Student: What is the target, and where does the binder sit?

Tutor: It is a DDE family transposase from Streptomycetaceae, possibly just one domain of it. The site is a face of beta strands and nearby loops, with both hydrophobic and charged side chains.

Student: The target sequence is: MFAVELSFTVDRVGVPPSTETVEASVLRNGCGGRTRLEHLRVRRIAQAMFVVAFLAARTAGDASDFARRIGWQVSAELRHLQYIGQRVWTGDDF

The starting design, a three-helix minibinder of 64 residues, is: SMSFEEMLAKASREDLDQVASLILDPREQYIENKRAGLPTGDTPAMRRLRRYVRSVIAAIEAAA

Folding the sequences together gives this model.
């Protein structure tokens, strides 16, 4: 299982989505396929939104690709939120 | 010793929830420290996360 961190910027203009709204969008877009979304946590920090997703995938690359697709889909669904990228946490971090 | 990825696959839901909560603390501390001109490496938040992850690995291994 892999921990993947998704990063979004929040637009300075308008009302950004709540963490609950982002969570729901991630869950909707994380259904189906060979990679499974097992758990997530959403947190807003300053003008950014971060999602940590625990993904049951075969490789770190598959987890990263799945997370990237979710990131783009969430940004397409939700106004004032722009996907920046993802980071896979590895054993080297610990 | 068990890898982080193996620990995530074997950990309880409660431990996974705690890891998810802690893993974003280093990101928050990095942003705060960078803005304040403080060191961003080996932060207290990162030390707490590492300590927790290592404790979960040790507990799973002890139970095996």
């Amino acid at each position: 299982m892999f921990a993947v961190e998704l990063s979004f910027t929040v637009d300075r203009v308008g009302v950004p989505p709540s963490t609950e709204t982002v969570e729901a969008s991630v869950l909707r877009n994380g259904c189906g396929g060979r990679t499974r979304l097992e758990h997530l946590r959403v947190r807003r920090i300053a003008q950014a939104m971060f999602v940590v997703a625990f993904l049951a995938a075969r490789t770190a690359g598959d987890a990263s690709d799945f997370a990237r697709r979710i990131g783009w889909q969430v940004s397409a669904e939700l106004r004032h939120l722009q996907y920046i990228g993802q980071r896979v946490w590895t054993g080297d971090d610990f | 010793s068990m890898s982080f990825e193996e620990m995530l696959a074997k950990a309880s839901r409660e431990d996974l929830d705690q890891v998810a909560s802690l893993i974003l603390d280093p990101r928050e501390q990095y942003i705060e420290n960078k803005r304040a001109g403080l060191p961003t490496g080996d932060t207290p938040a990162m030390r707490r996360l590492r300590r927790y992850v290592r404790s979960v690995i040790a507990a799973i291994e002890a139970a095996a």

How are mutations judged?

Tutor: Structures and changes in binding are both computed, with a model scoring each predicted interface, and neither is measured experimentally. Each step mutates the best design so far. Mutated residues always belong to the binder, and the residues they touch to the target.

Student: Step 1 is F4G with L8H, in helix 1. F4 rests on the target's A3, W89 and F94, and L8 on M1, F2, A3 and F54. What happens?

Tutor: The result is a far poorer predicted binder. Neither new residue holds a contact, and the binder shifts. The two hydrophobic side chains probably anchor this helix, though the pair cannot be separated here.

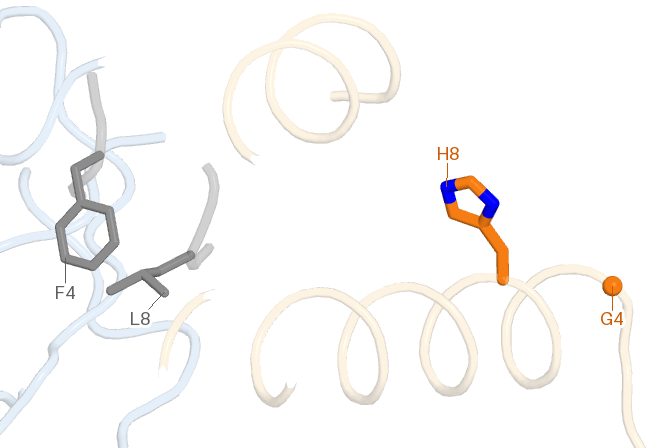
F4G and L8H, with the old binder overlaid on the new pose, old side chains gray and new ones orange; target residues, blue in close-ups, are too distant to appear. The close-ups each come from a single predicted structure, whose polar contacts are dashed; a bond that most other predictions lack is treated as absent in the text.

Student: Step 2 pairs L16A with R54L. L16 in helix 2 touches target F54, while R54 in helix 3 hydrogen-bonds to the backbone of target F94.

Tutor: It is far inferior by the score. A16 touches H39 and F54, but L54 has no lasting partner and the pose moves. Lost bulk, the lost hydrogen bond, or both could be responsible.

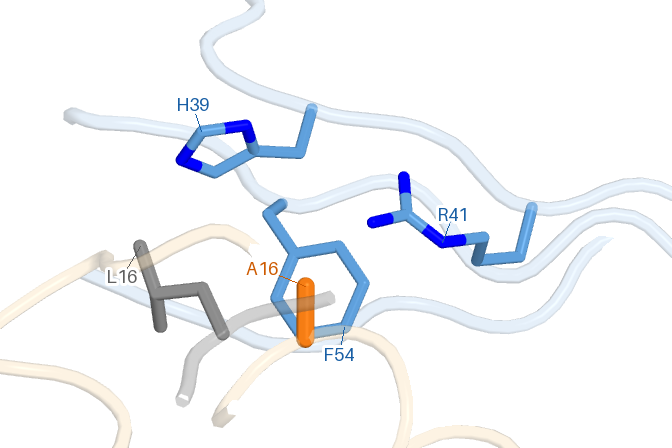
L16A beside target H39, R41 and F54.

Student: Step 3 is R27A. This helix 2 arginine forms a salt bridge with target E5 and lies against F50, close to the like charge of R87.

Tutor: The mutation is computed to be unfavorable. A27 still touches F50, but the salt bridge is gone. That attraction seems to outweigh any repulsion from R87.

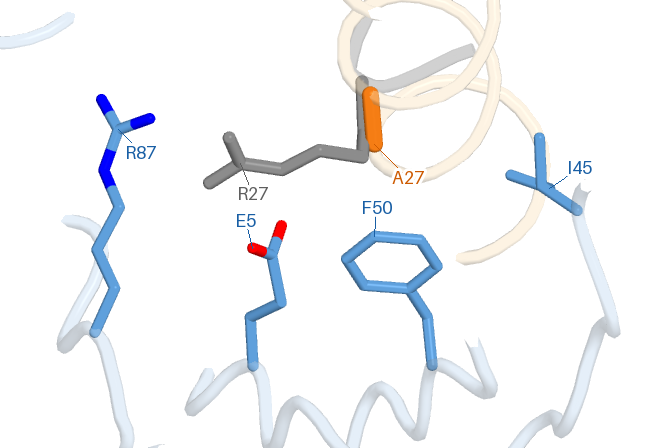
R27A with target E5, I45, F50 and R87.

Student: What about step 4, A20M and L24W in helix 2? A20 meets target F54, and L24 meets the target's E5, R43, F50 and V52.

Tutor: That gives a poorer predicted binder. M20 reaches H39, R41, V52 and F54, and W24 covers R41, R43, F50, V51 and V52. However, binder D17 loses its hydrogen bond to H39, and binder S21 and D25 lose their bonds to R43. The added bulk may push these polar partners apart.

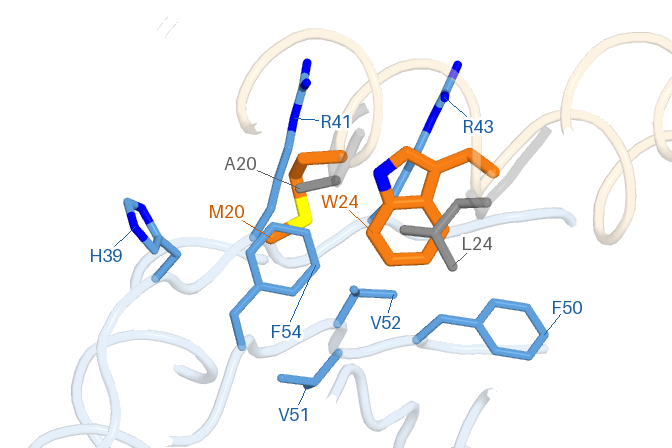
A20M and L24W against target H39, R41, R43, F50, V52 and F54.

Student: Step 5 combines D15T and S21Q in helix 2. D15 has no regular partner, and S21 has a backbone hydrogen bond with target R43.

Tutor: This design is superior by the score, and both mutations are carried forward. Q21 keeps that bond and leans on R41, binder L16 gains H39, and T15 remains unengaged. Glutamine's longer reach may help, but neither mutation is tested alone.

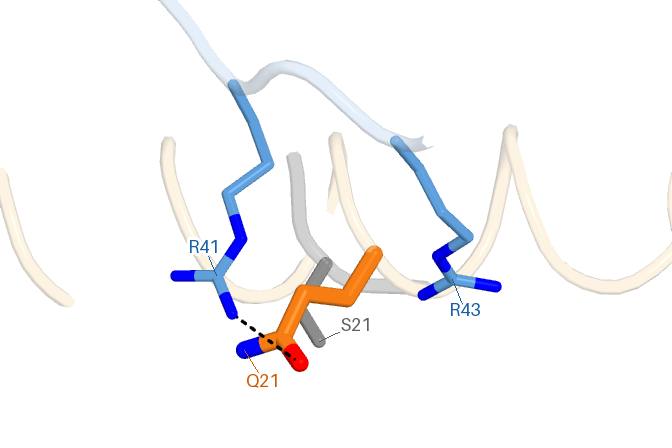
S21Q near target R41 and R43.

Student: Step 6 is L8N, changing the leucine that lies among target M1, F2, A3 and F54.

Tutor: It is computed to be strongly unfavorable. N8 holds none of those contacts, the binder shifts, and its F4 leaves target A3, W89 and T90. A polar amide probably suits this greasy patch badly.

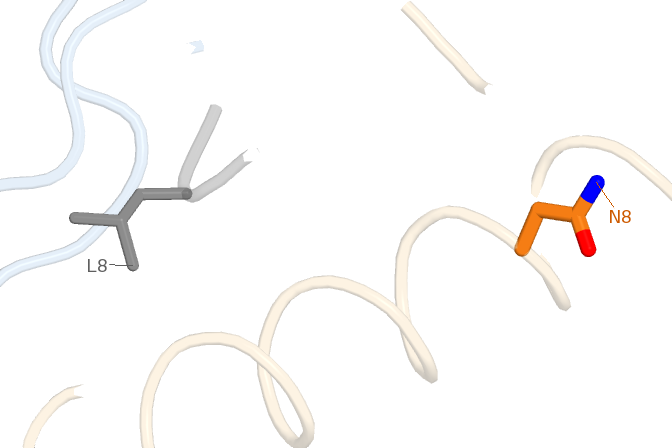
L8N, with the old binder overlaid on the new pose and no target residue near enough to draw.

Student: In step 7, L49D replaces a helix 3 leucine that contacts target W89 and F94.

Tutor: Predicted binding is much poorer. D49 forms a salt bridge with R87 instead, and binder F4 loses A3 and W89. A new charge pair apparently cannot replace hydrophobic packing on those rings.

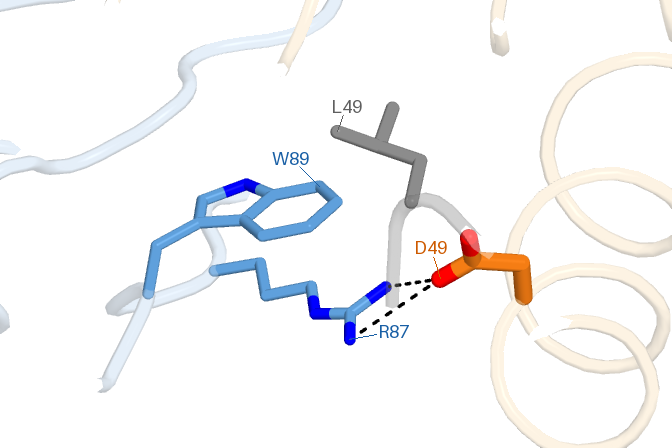
L49D with target R87 and W89, the old binder overlaid on the new pose.

Student: Step 8 is Q21W with V53W. Q21 touches target R41 and bonds with R43, and V53 in helix 3 touches F94.

Tutor: By the score, the pair is far inferior. W21 lies on both arginines without the hydrogen bond, W53 stays on F94, and binder F4 again loses A3 and W89. Either large ring could be crowding the interface.

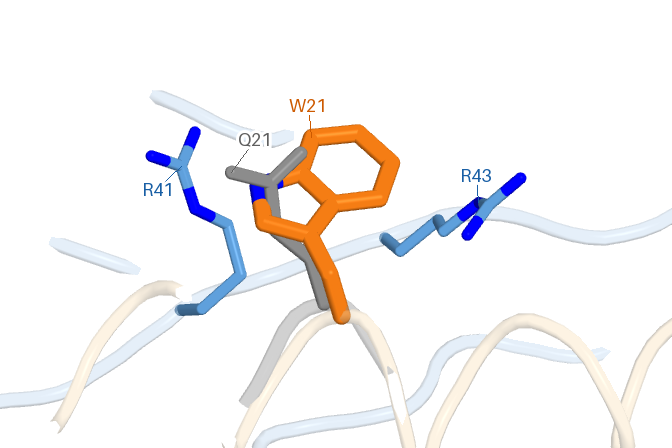
Q21W beside target R41 and R43.

Student: Step 9, D25A, changes a helix 2 aspartate that forms a salt bridge with target R43.

Tutor: This is a poorer predicted binder. A25 only grazes R43, and binder Q21 and E28 also lose their bonds to it. The aspartate may hold that arginine in place for its neighbors.

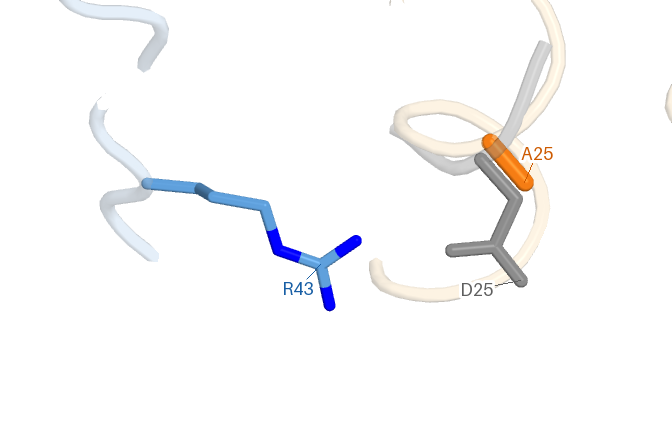
D25A and target R43.

Student: Step 10 is A9S in helix 1, where alanine just brushes target M1.

Tutor: The score is essentially unchanged, so alanine stays. S9 hydrogen-bonds to the backbone of M1, perhaps gaining little over bonding with water.

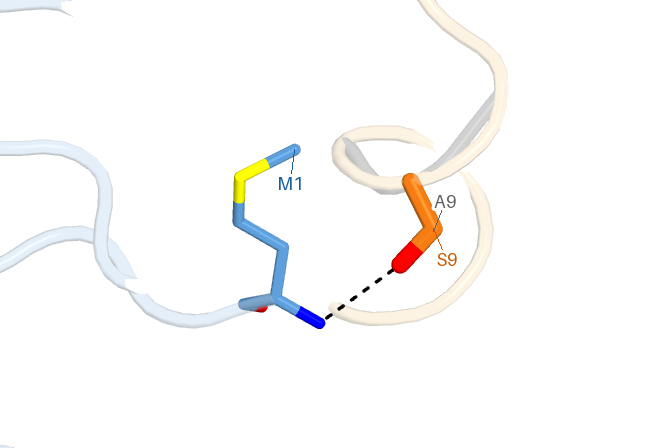
A9S next to target M1.

Student: And step 11, L8S, at the leucine contacting target M1, F2, A3 and F54?

Tutor: It is far inferior by the score. S8 finds no stable partner, the pose changes, and binder F4 loses A3, W89 and T90. As with asparagine, losing the hydrophobic anchor is the likely cause.

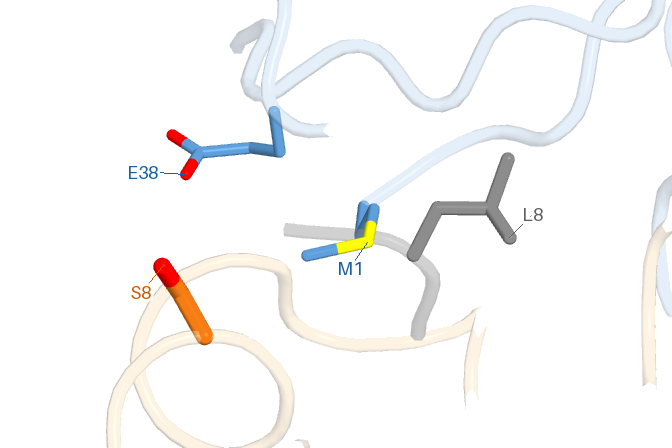
L8S with target M1 and E38, the old binder overlaid on the new pose.

Student: Step 12 joins E28N and M46L. E28 in helix 2 pairs with target R43 and touches I45, while M46 in helix 3 touches W89.

Tutor: Together they are computed to be unfavorable. N28 keeps I45 and L46 keeps W89, but the salt bridge disappears, as does binder Q21's bond with R43. The lost charge is a plausible cause, though M46L may contribute.

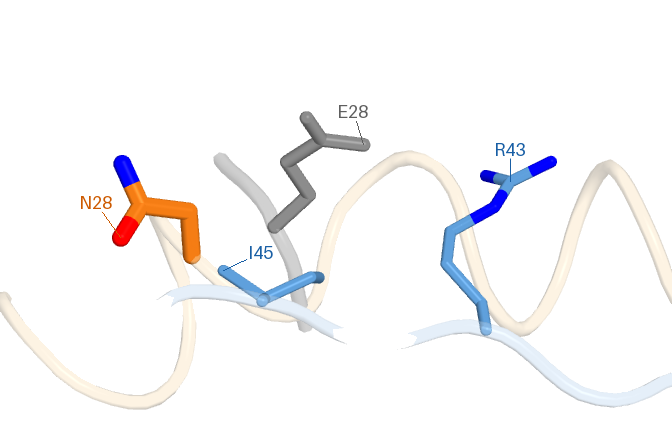
E28N with target R43 and I45.

Student: Step 13 is D25E with L49Y. D25 pairs with target R43, and L49 sits against W89 and F94.

Tutor: A much poorer predicted binder results. E25 keeps the charge but no dependable contact, Y49 hardly reaches F94, and binder helix 1 rearranges its contacts. Length and shape may matter at either position, even when the chemistry is similar.

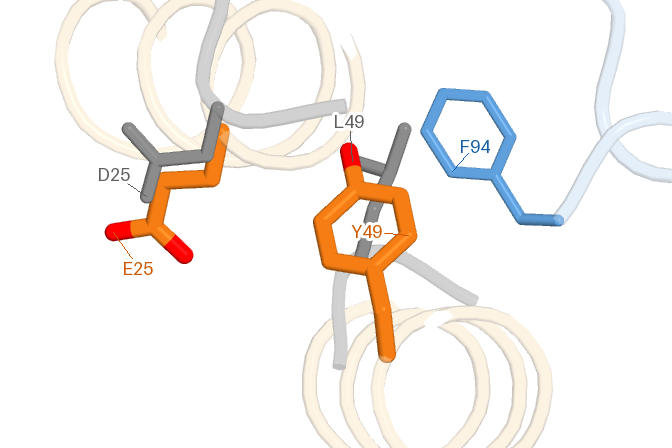
D25E and L49Y, with target F94.

Student: Step 14 is R27F with M46I. R27 pairs with target E5 and now touches both I45 and F50; M46 rests on W89.

Tutor: The pair is computed to be highly unfavorable. F27 touches target E5 and W89 without a salt bridge, and I46 disengages. As with R27A, losing the charge probably hurts, but isoleucine's share is unknown.

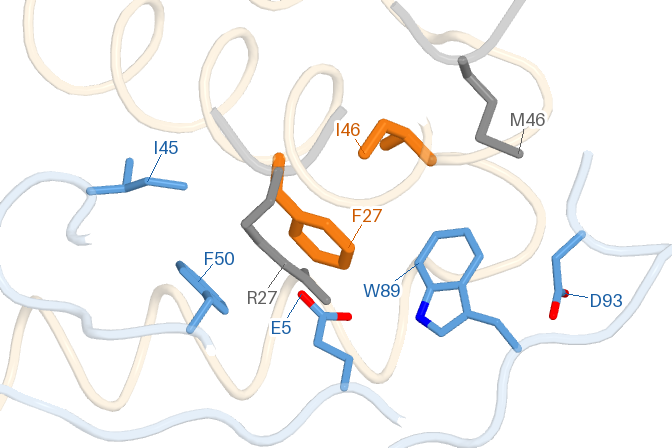
R27F and M46I among target E5, I45, F50, W89 and D93.

Student: Step 15 brings Q21S and I23M. Q21 contacts target R41 and R43, and I23, also in helix 2, contacts V52 and W89.

Tutor: Predicted binding is about level, and neither is kept. S21 retains both contacts and adds a hydrogen bond to R43, while M23 adds A3. Both positions seem to tolerate these changes, unless their effects cancel.

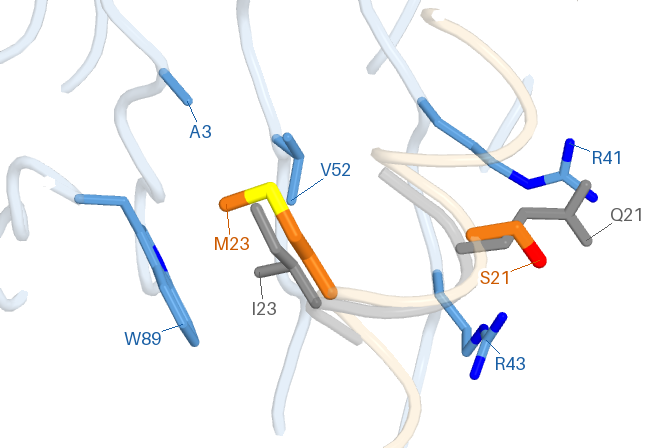
Q21S and I23M with target A3, R41, R43, V52 and W89.

Student: Step 16 is R50K, at a helix 3 arginine lying against target F94.

Tutor: It is neutral by the score, so arginine stays. K50 also lies against F94, and its long carbon chain presumably serves equally well.

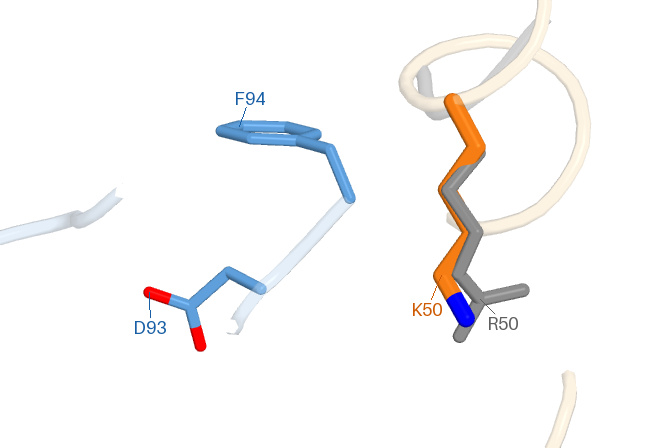
R50K near target D93 and F94.

Student: Step 17 is P26V. This helix 2 proline makes no persistent contact with the target.

Tutor: The variant is a better predicted binder and becomes the best design so far. V26 meets W89, while binder D17 gains packing against R41 and binder M46 reaches D93. Valine probably extends the hydrophobic cover over W89, and removing proline may also relax the helix.

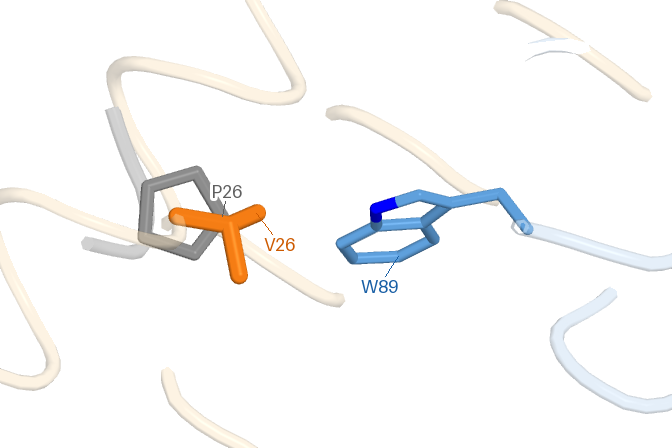
P26V beside target W89.

Student: Step 18, I23V, shortens the side chain touching target V52 and W89.

Tutor: The score scarcely moves, and isoleucine is retained. V23 keeps both contacts, although binder M46 loses D93. Along with the methionine variant, this suggests that several hydrophobic shapes fit here.

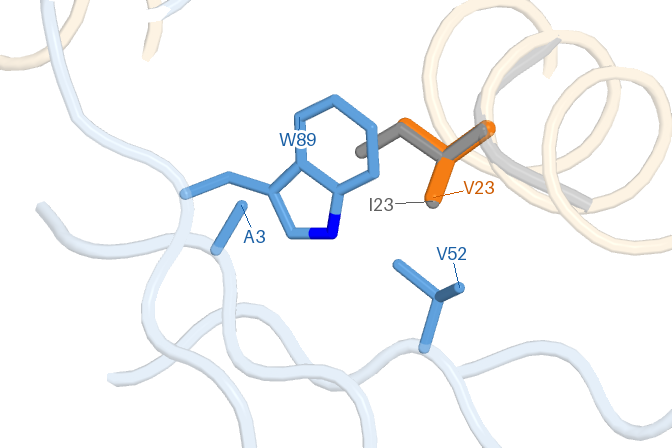
I23V with target A3, V52 and W89.

Student: Step 19 is L8Q with L24E. L8 contacts target M1, F2, A3 and F54, and L24 now contacts R41, R43, F50 and V52.

Tutor: That is far inferior by the score. Q8 keeps only M1 and F2. E24 forms salt bridges with R41 and R43 but gives up F50 and V52. Lost hydrophobic packing is the likely reason, but since polar replacements of L8 are already very unfavorable alone, the effect of L24E is uncertain.

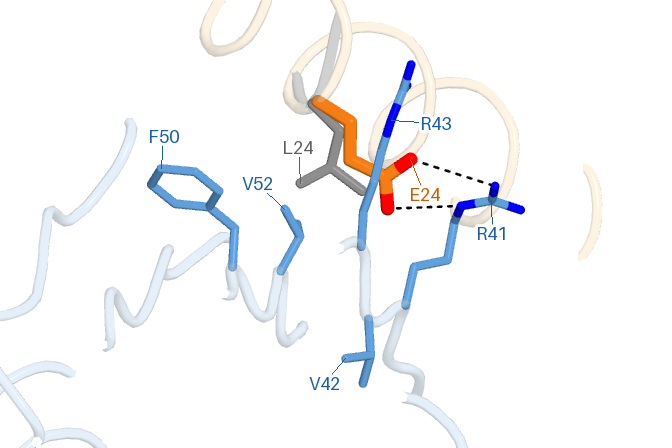
L24E among target R41, V42, R43, F50 and V52.

Student: Which design is best overall?

Tutor: The one from step 17, carrying D15T, S21Q and P26V. It is far superior to the start by the score, and its interface is predicted with confidence. Its sequence is: SMSFEEMLAKASRETLDQVAQLILDVREQYIENKRAGLPTGDTPAMRRLRRYVRSVIAAIEAAA

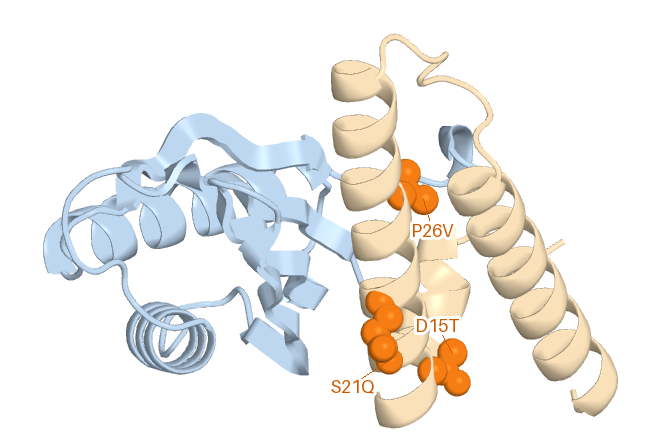
The whole final complex, with the target pale blue, the binder pale orange, and the side chains from D15T, S21Q and P26V as orange spheres.

Student: So what does this target want from a binder?

Tutor: The predictions favor hydrophobic side chains over the target's aromatic residues. The clearest cases are binder L8, against target F2 and F54, and binder L49, against W89 and F94. Valine is favored over proline at binder position 26, beside target W89. Binder F4, L16, A20, L24, M46 and V53 also line this surface, although they are only mutated in pairs. Binder position 23 accepts other medium-sized hydrophobic residues, and position 50 accepts lysine.

They also favor well-placed charges: binder D25, probably helped by E28, facing target R43, and binder R27 facing target E5. Glutamine or serine at binder position 21 preserves a hydrogen bond with R43.

The things to avoid, by these predictions, are polar residues at binder positions 8 and 49, removal of those salt bridges, and probably bulky rings at positions 21, 24, 49 and 53. An extra hydrogen bond or salt bridge does not by itself improve predicted binding, especially when hydrophobic packing is given up for it.